# Lab notebook: fitting a two-helix face to ArdA

The target is the antirestriction protein ArdA from *Aeromonas*, a protein that mimics DNA. The site poses a mixed chemical problem. Acidic residues (Glu73, Asp76, Asp77, Glu183, Asp184) call for positive charge, exposed aromatics (Trp35, Tyr88, Trp92) offer flat surfaces to cover, and a glycine-rich loop (Gly31 to Gly33) presents mostly backbone.

Target: MRTIAEICAAIEAAANHTTDESICIRWCALGGGHWVWLNAEDVADAGSLSDWLEQYAGLEEDELAFINNQDWELVDDEGGLVGEFCEYSCGWGCFNCDEYIKAREALEESGLELEAFKAGLALGIPADKVGEAYRGGYDSDEDFAQQLWEDCGYLSEMPEFAQNYIDWEAVARDLMINDFQEEDGHYFDRNW

The binder is a 64-residue minibinder that meets this site with two helices. Helix 1 brings many lysines and arginines, and helix 2 lies by the glycine loop and Trp92.

Starting design: MDVFEIRRERRKKKLLKPLRRIFFYSAPDYFEKNGVDDDTANAVYRLIDELIKLVVDIYFFLRS

The predicted pose of the binder on its target:
Amino acid sequence: MRTIAEICAAIEAAANHTTDESICIRWCALGGGHWVWLNAEDVADAGSLSDWLEQYAGLEEDELAFINNQDWELVDDEGGLVGEFCEYSCGWGCFNCDEYIKAREALEESGLELEAFKAGLALGIPADKVGEAYRGGYDSDEDFAQQLWEDCGYLSEMPEFAQNYIDWEAVARDLMINDFQEEDGHYFDRNW
Amino acid sequence: MDVFEIRRERRKKKLLKPLRRIFFYSAPDYFEKNGVDDDTANAVYRLIDELIKLVVDIYFFLRS
């Protein structure tokens, strides 16, 4: 069996670093000095860290058995959606492979930009509902309200002079309380 | 859970990441250079993690 440092170096060398979506892990019995960065997509596609190690890390059978008997935790993450599926609050950091895959697929199917999609997730919208709930990006609630009323045809039914008396702050306030929600300038249905 | 509680929990998560980076990133080099044993390193990681979570929880309690 190789040394711990050699095993950790081999694991990280086997990792595909072609994307910026990464997780950083440590094995608790291997000391505090051996953090290993892995490709989040590859770990998730394998189904688990253990499955990825078995299939791709190039470990000997005794090395794999040793590593799989060690407790491990996430210590960091980087890029894309990966952070939304990393949990650090449970005492042992963990990465939710299945939900990450579902969200990655939902992002692609939605056609949304990454930051718009992340805003939807931050509001608690399930990944498979974010795309259909999305109503666009706007600089303010008032800008959103004006565009919504224009799209609904309400403004075209008014004389132009009457439009100057619309209290857009009040309109926007009612819409955002009752029908819509916003995160980082991205607007979504409240009841998705 | 109401919408304000949901948003608060997500905001807590956003604060935890940079705090972990501030307090954990020098740790591997320090532990290696000073020959810190595994049990001590694990205890230090746990202590820092619990302190960070406590700080974030207090911050949001005081703002609620």

Every structure and every binding effect described here is computed, not measured. Each candidate is compared with the baseline, the best design so far.

## 1. Methionine in place of Arg10, serine in place of Asp49

Arg10, on helix 1, hydrogen-bonds to the backbone of the target's Leu121 and lies against Ala122. Asp49, on helix 2, only brushes Tyr88.

The modelled interface improves, and this candidate becomes the new baseline. Met10 now rests on Leu121 and Ala122, while Ser49 grazes Gly91. Nearby, the binder's Arg46 leaves Glu73 and settles on Trp92. An apolar side chain plausibly suits the apolar patch at Leu121 and Ala122, but the two mutations are not separated.

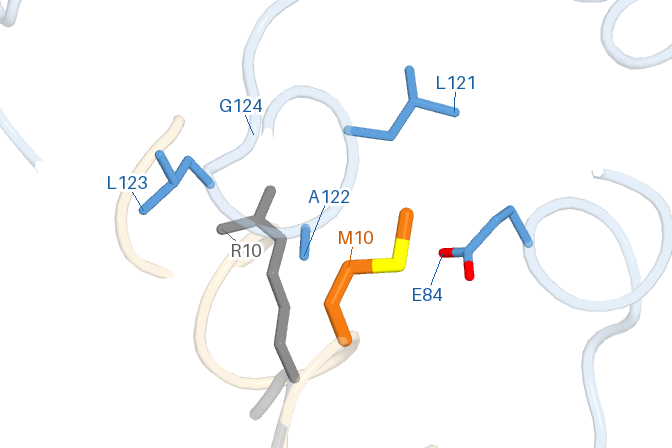
Close-up of methionine in place of Arg10, with the old side chain gray, the new one orange and target residues Glu84, Leu121, Ala122, Leu123 and Gly124 blue. Dashes in these pictures mark polar contacts in a single prediction; only those that persist from model to model count as bonds in the text.

## 2. Lysine in place of Arg21, glutamine in place of Arg46

Arg21 forms a salt bridge with the target's Asp76 and hydrogen-bonds to the backbone of Asp77. Arg46 covers Trp92 from helix 2.

This pair is expected to hurt badly, so the baseline stays. Lys21 keeps the salt bridge with Asp76 but loses the hydrogen bond at Asp77. Gln46 leaves Trp92 and makes only glancing contact with Arg26, Cys28 and Glu73. The lost hydrogen bond may contribute, though the contacts do not fully explain so large a drop.

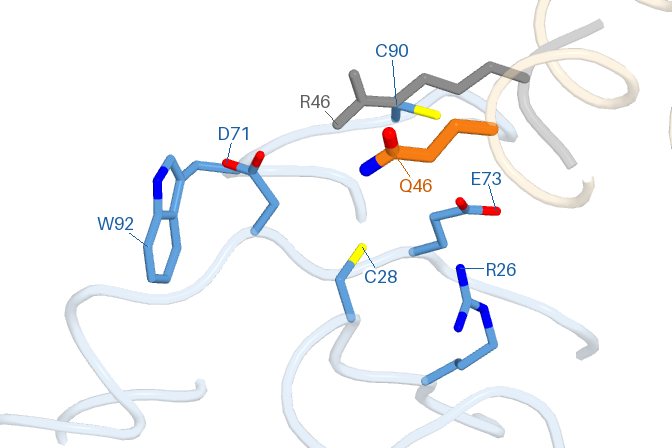
Close-up of glutamine in place of Arg46, with target residues Arg26, Cys28, Asp71, Glu73, Cys90 and Trp92.

## 3. Histidine in place of Arg7, phenylalanine in place of Leu16

Both positions are on helix 1. Arg7 lies along the target's Leu123, with the like charge of Arg190 nearby. Leu16 sits against Tyr88 and Ser89.

Predicted binding is far weaker, and the baseline is unchanged. The model no longer places the binder reliably, so there are no new contacts to read at either position. Phenylalanine is bulkier than leucine and may not fit beside Tyr88, but the histidine could equally be at fault.

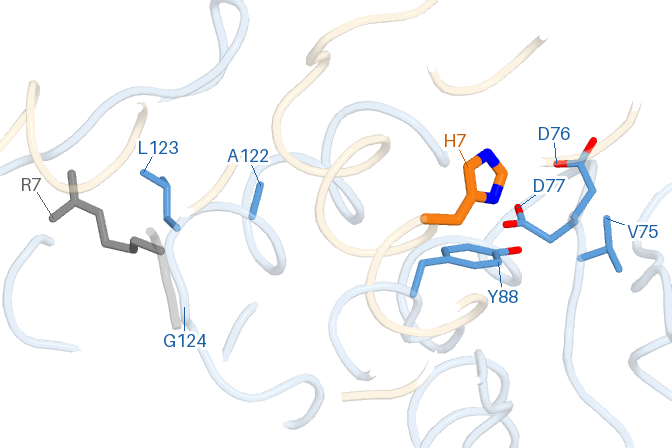
Close-up of histidine in place of Arg7, laid onto the earlier design's pose, with target residues Val75, Asp76, Asp77, Tyr88, Ala122, Leu123 and Gly124.

## 4. Lysine in place of Pro28, phenylalanine in place of Ala43

Pro28, late in helix 1, rests on the target's Trp35. Ala43, on helix 2, has no lasting contact with the target.

Predicted binding is stronger, and the baseline moves to this candidate. Lys28 reaches both Gly33 and Trp35, and the binder's Glu32 also comes to rest on Gly33. Phe43 still has no lasting target contact. A long, flexible side chain can probably cover more of this surface than proline does, though any share owed to Phe43 is unknown.

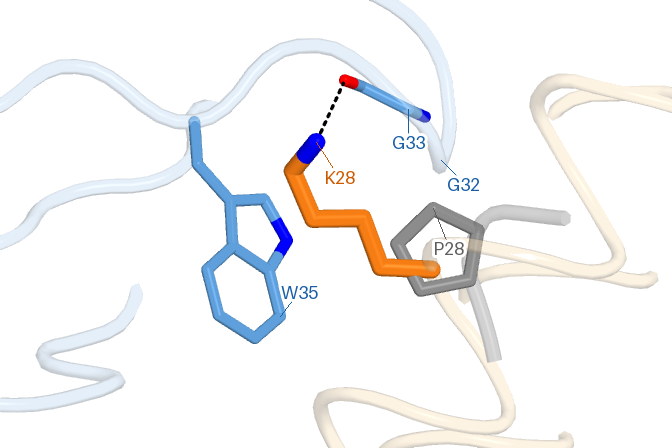
Close-up of lysine in place of Pro28, with target residues Gly32, Gly33 and Trp35.

## 5. Lysine in place of Glu9, arginine in place of Lys17

Glu9 scarcely meets the target's Ser89. Lys17 forms a salt bridge with Asp77 and hydrogen-bonds to its backbone. Both are on helix 1.

The modelled interface is essentially unchanged, so the baseline stands. Lys9 gains a salt bridge with Glu87, and Arg17 pairs with Asp76 as well as Asp77. Meanwhile, the binder's Asp38 loses its hydrogen bond to the backbone of Gly31. That loss may offset the added charge pairing.

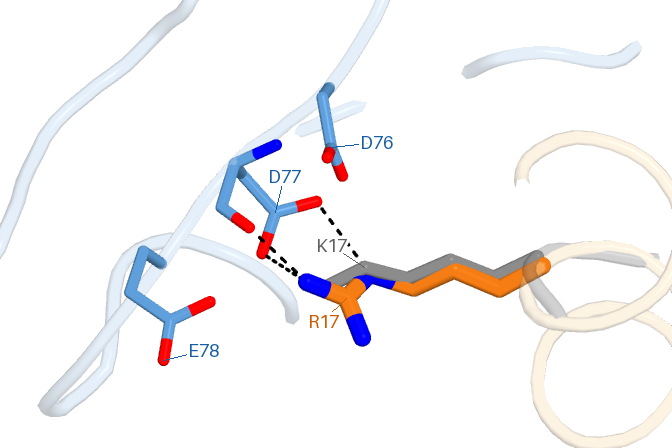
Close-up of arginine in place of Lys17, with target residues Asp76, Asp77 and Glu78.

## 6. Arginine in place of Ile6, arginine in place of Lys28

Ile6, near the start of helix 1, sits against the target's Gly124. Lys28 covers Gly33 and Trp35.

Predicted binding holds level, and the baseline is kept. Arg6 stays on Gly124 and adds a hydrogen bond to its backbone. Arg28 keeps Trp35 but gives up Gly33. Lysine and arginine are both long and positively charged, which probably makes them near equivalents at position 28.

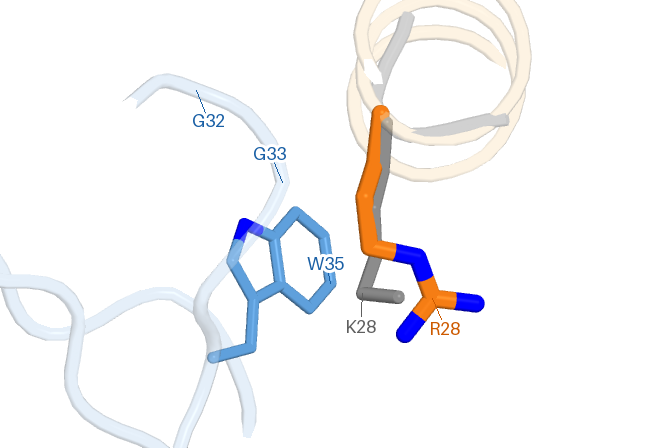
Close-up of arginine in place of Lys28, with target residues Gly32, Gly33 and Trp35.

## 7. Tryptophan in place of Arg20, phenylalanine in place of Asn42

Arg20, on helix 1, hydrogen-bonds to the backbone of the target's Leu74 and lies against Tyr88. Asn42, on helix 2, hydrogen-bonds to Arg26 and to the backbone of Cys28.

The modelled interface deteriorates sharply, and the baseline remains. Trp20 stays on Tyr88 and hydrogen-bonds to the backbone of Val75 instead. Phe42 spreads over Arg26, Trp35 and Glu73, but both of asparagine's hydrogen bonds are gone. Phenylalanine's side chain cannot replace them, a likely part of the cost, though the tryptophan may share the blame.

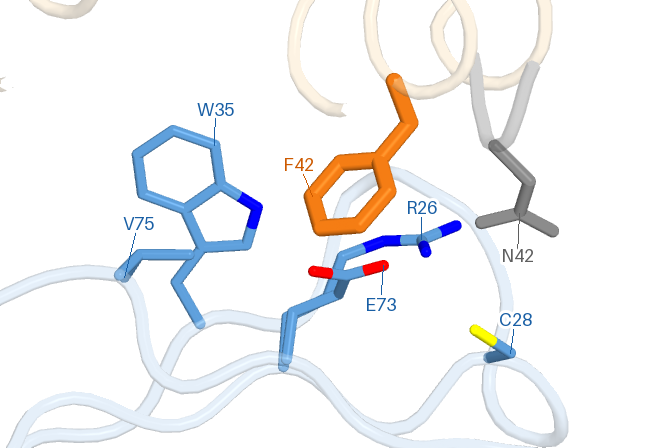
Close-up of phenylalanine in place of Asn42, with target residues Arg26, Cys28, Trp35, Glu73 and Val75.

## 8. Tyrosine in place of Phe24, methionine in place of Lys28

Phe24, on helix 1, lies against the target's Trp35, Glu73 and Val75. Lys28 again covers Gly33 and Trp35.

Neither help nor harm is expected overall, and the baseline carries on. Tyr24 keeps all three contacts and adds a hydrogen bond to Glu73. Met28 touches the same two residues as lysine did, which suggests that length and flexibility matter more here than charge.

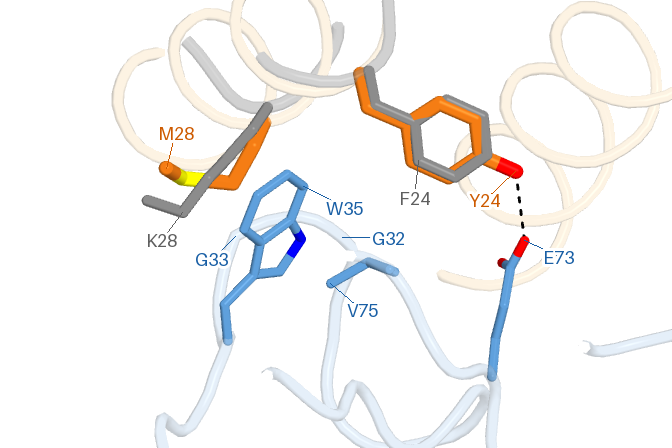
Close-up of tyrosine in place of Phe24 and methionine in place of Lys28, with target residues Gly32, Gly33, Trp35, Glu73 and Val75.

## 9. Asparagine in place of Arg21, phenylalanine in place of Tyr45

Arg21 forms salt bridges with the target's Asp76 and Glu78 and hydrogen-bonds to the backbone of Asp77. Tyr45, on helix 2, nestles among Arg26, Gly32 and Trp35, with hydrogen bonds to Trp35 and to the backbone of Gly32.

Predicted binding is weaker, and the baseline does not move. Asn21 retains only a hydrogen bond to the backbone of Val75. Phe45 covers the same three residues without either hydrogen bond. Lost charge at 21 and lost polarity at 45 are both plausible causes, and this candidate cannot divide them.

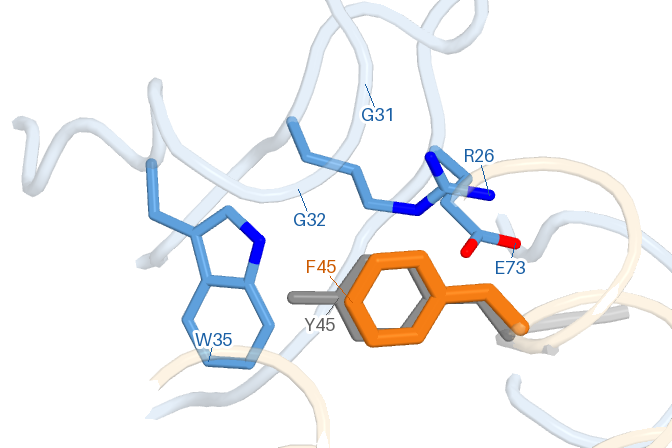
Close-up of phenylalanine in place of Tyr45, with target residues Arg26, Gly31, Gly32, Trp35 and Glu73.

## 10. Tyrosine in place of Ile6, tryptophan in place of Arg46

Ile6 rests on the target's Gly124, and Arg46 lies over Trp92.

The prediction barely shifts, leaving the baseline in place. Tyr6 covers Leu123 and Gly124 and hydrogen-bonds to the backbone of Leu121, whereas Trp46 finds no lasting contact. Gains at one end of the interface may balance losses at the other.

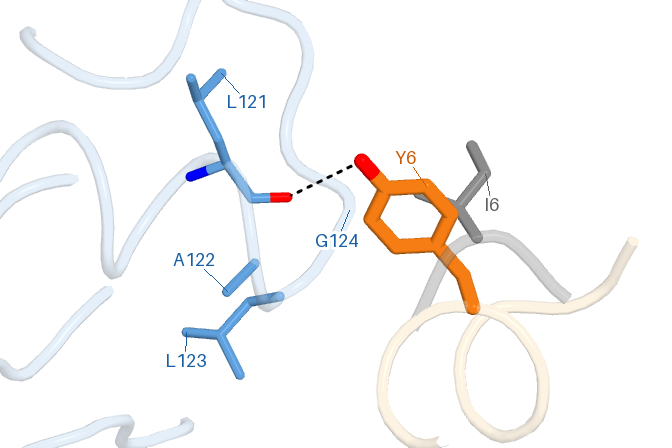
Close-up of tyrosine in place of Ile6, with target residues Leu121, Ala122, Leu123 and Gly124.

## 11. Leucine in place of Phe31, proline in place of Tyr45

Phe31, on helix 1, sits on the target's Gly32. Tyr45 holds Arg26, Gly32 and Trp35 as before, with its two hydrogen bonds.

This candidate is expected to hurt severely, and the baseline survives. The model gives no dependable placement of the binder, so neither new side chain can be assigned contacts. Proline tends to break helices, and position 45 is within helix 2, so a disturbed helix is a reasonable suspect. The effect of Leu31 remains unknown.

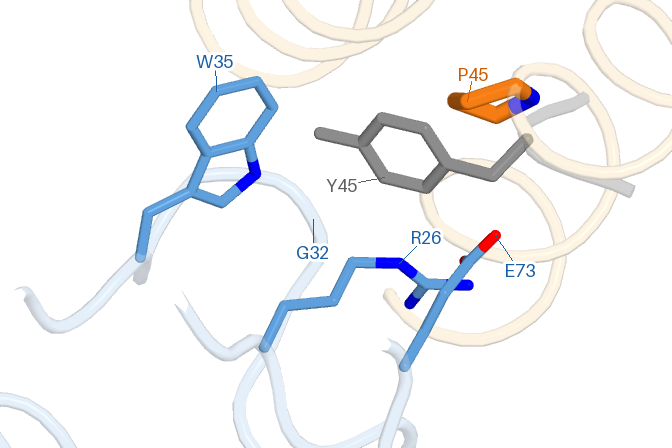
Close-up of proline in place of Tyr45, laid onto the earlier design's pose, with target residues Arg26, Gly32, Trp35 and Glu73.

## 12. Isoleucine in place of Leu16, glutamate in place of Asp38

Leu16 lies against the target's Tyr88. Asp38, on helix 2, touches Ala29 and hydrogen-bonds to the backbone of Gly31.

The modelled interface neither improves nor deteriorates appreciably, so the baseline is retained. Ile16 meets Tyr88 and Ser89 only lightly, and Glu38 grazes Cys28, Ala29, Gly31 and Gln70 without the hydrogen bond. Both replacements preserve the character of the original, apolar at 16 and acidic at 38, which may be why they are tolerated.

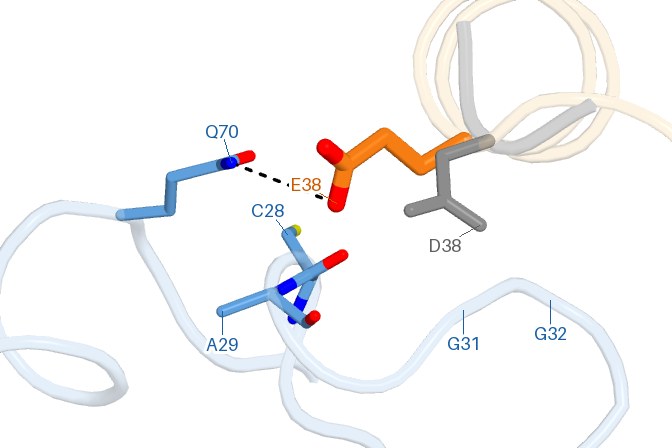
Close-up of glutamate in place of Asp38, with target residues Cys28, Ala29, Gly31, Gly32 and Gln70.

## 13. Tyrosine in place of Asp38, phenylalanine in place of Tyr45

Asp38 has the contacts just described, with Ala29 and the backbone of Gly31. Tyr45 still makes its hydrogen bonds to Trp35 and the backbone of Gly32.

The modelled interface deteriorates, and the baseline holds. Tyr38 merely skims Cys28, Ala29 and Gly31. Phe45 again keeps its neighbors but loses both hydrogen bonds, a plausible source of the loss, although Tyr38 may add to it.

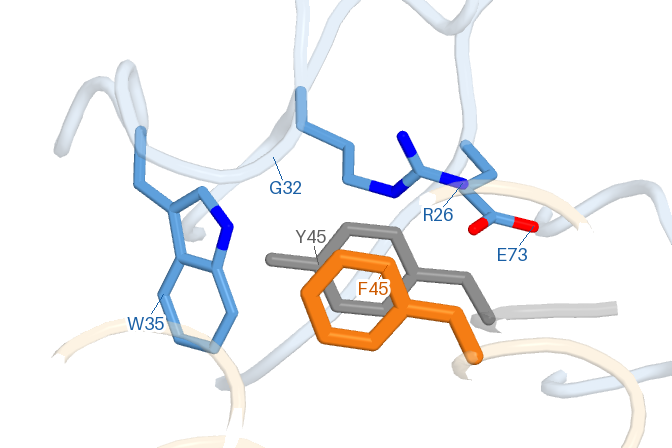
Close-up of phenylalanine in place of Tyr45, with target residues Arg26, Gly32, Trp35 and Glu73.

## 14. Leucine in place of Phe24, asparagine in place of Lys53

Phe24 spans the target's Trp35, Glu73 and Val75. Lys53, on helix 2, rests on Ser89.

The pair is expected to help, and it sets a new baseline. Leu24 touches only Trp35, so contacts at that position do not explain the gain. Asn53 stays on Ser89 and adds a hydrogen bond to the backbone of Tyr88, which may contribute. The mutations remain unseparated.

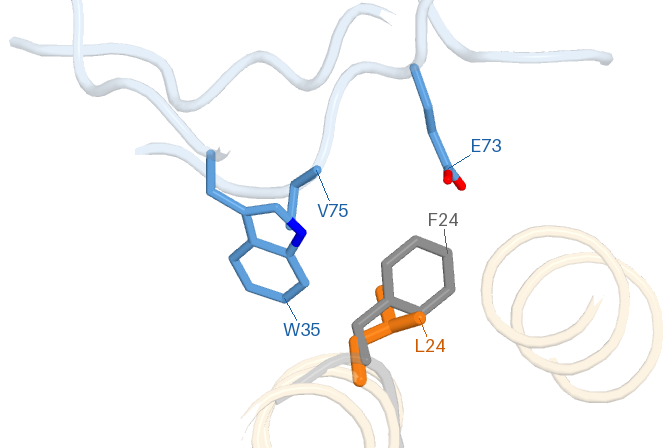
Close-up of leucine in place of Phe24, with target residues Trp35, Glu73 and Val75.

## 15. Tryptophan in place of Glu9, phenylalanine in place of Tyr45

Glu9 now hydrogen-bonds to the target's Ser89, despite the like charge of Glu87 nearby. In this baseline, Tyr45 hydrogen-bonds to the backbone of Gly32 but not to Trp35.

Predicted binding is weaker, and the baseline stays put. Trp9 moves onto Glu87 and hydrogen-bonds to it. Phe45 keeps Arg26, Gly32 and Trp35 in reach but loses the bond to Gly32, which again may explain part of the drop.

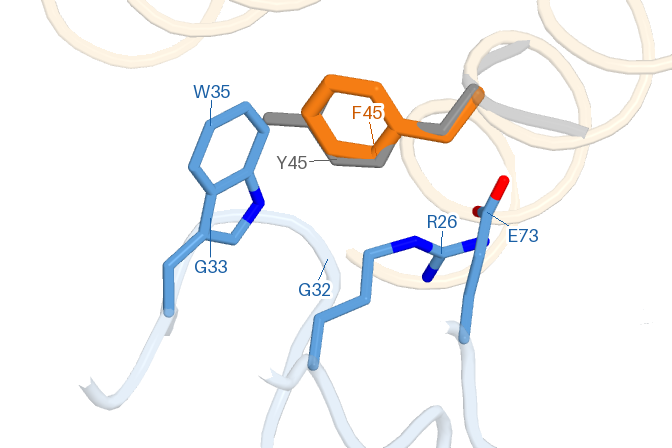
Close-up of phenylalanine in place of Tyr45, with target residues Arg26, Gly32, Gly33, Trp35 and Glu73.

## The overall best

The best design is the baseline set by candidate 14. It carries Met10, Leu24, Lys28, Phe43, Ser49 and Asn53, and its predicted binding is much stronger than the starting design's.

Final design: MDVFEIRREMRKKKLLKPLRRIFLYSAKDYFEKNGVDDDTANFVYRLISELINLVVDIYFFLRS

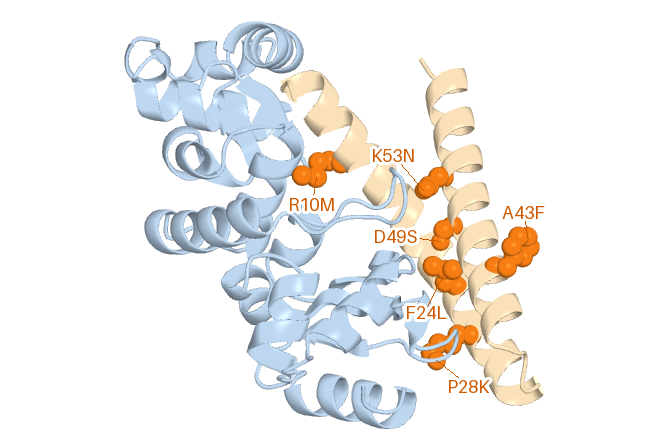
The whole final complex, with the target pale blue, the binder pale orange and the side chains that differ from the start shown as orange spheres.

## What this target wants from a binder

The predictions favor a basic helix 1 facing the acidic strands. Arg21 looks valuable, since both candidates that replace it lose, though each carries a second mutation. Position 17 accepts lysine or arginine. Lys13 and Lys14 also make polar contacts in the final model, but they are never tested.

Beside the glycine loop, Tyr45 has the strongest case. Phenylalanine there loses with three different partners, and each time the hydrogen bond to the backbone of Gly32 disappears. Proline at 45 is best avoided. Asn42, with its hydrogen bonds to Arg26 and Cys28, also seems worth keeping, on the evidence of one paired candidate.

Over Trp35, position 28 favors a long, flexible side chain: lysine, arginine and methionine perform alike. Leucine at 24, methionine at 10, serine at 49 and asparagine at 53 all arrive in winning pairs, so their separate worth is uncertain. Position 6 is tolerant, and 16 and 38 accept close relatives of their original residues. Contact alone is a poor guide: Phe42 covers plenty of surface in a losing candidate, while Leu24 touches less in a winning one.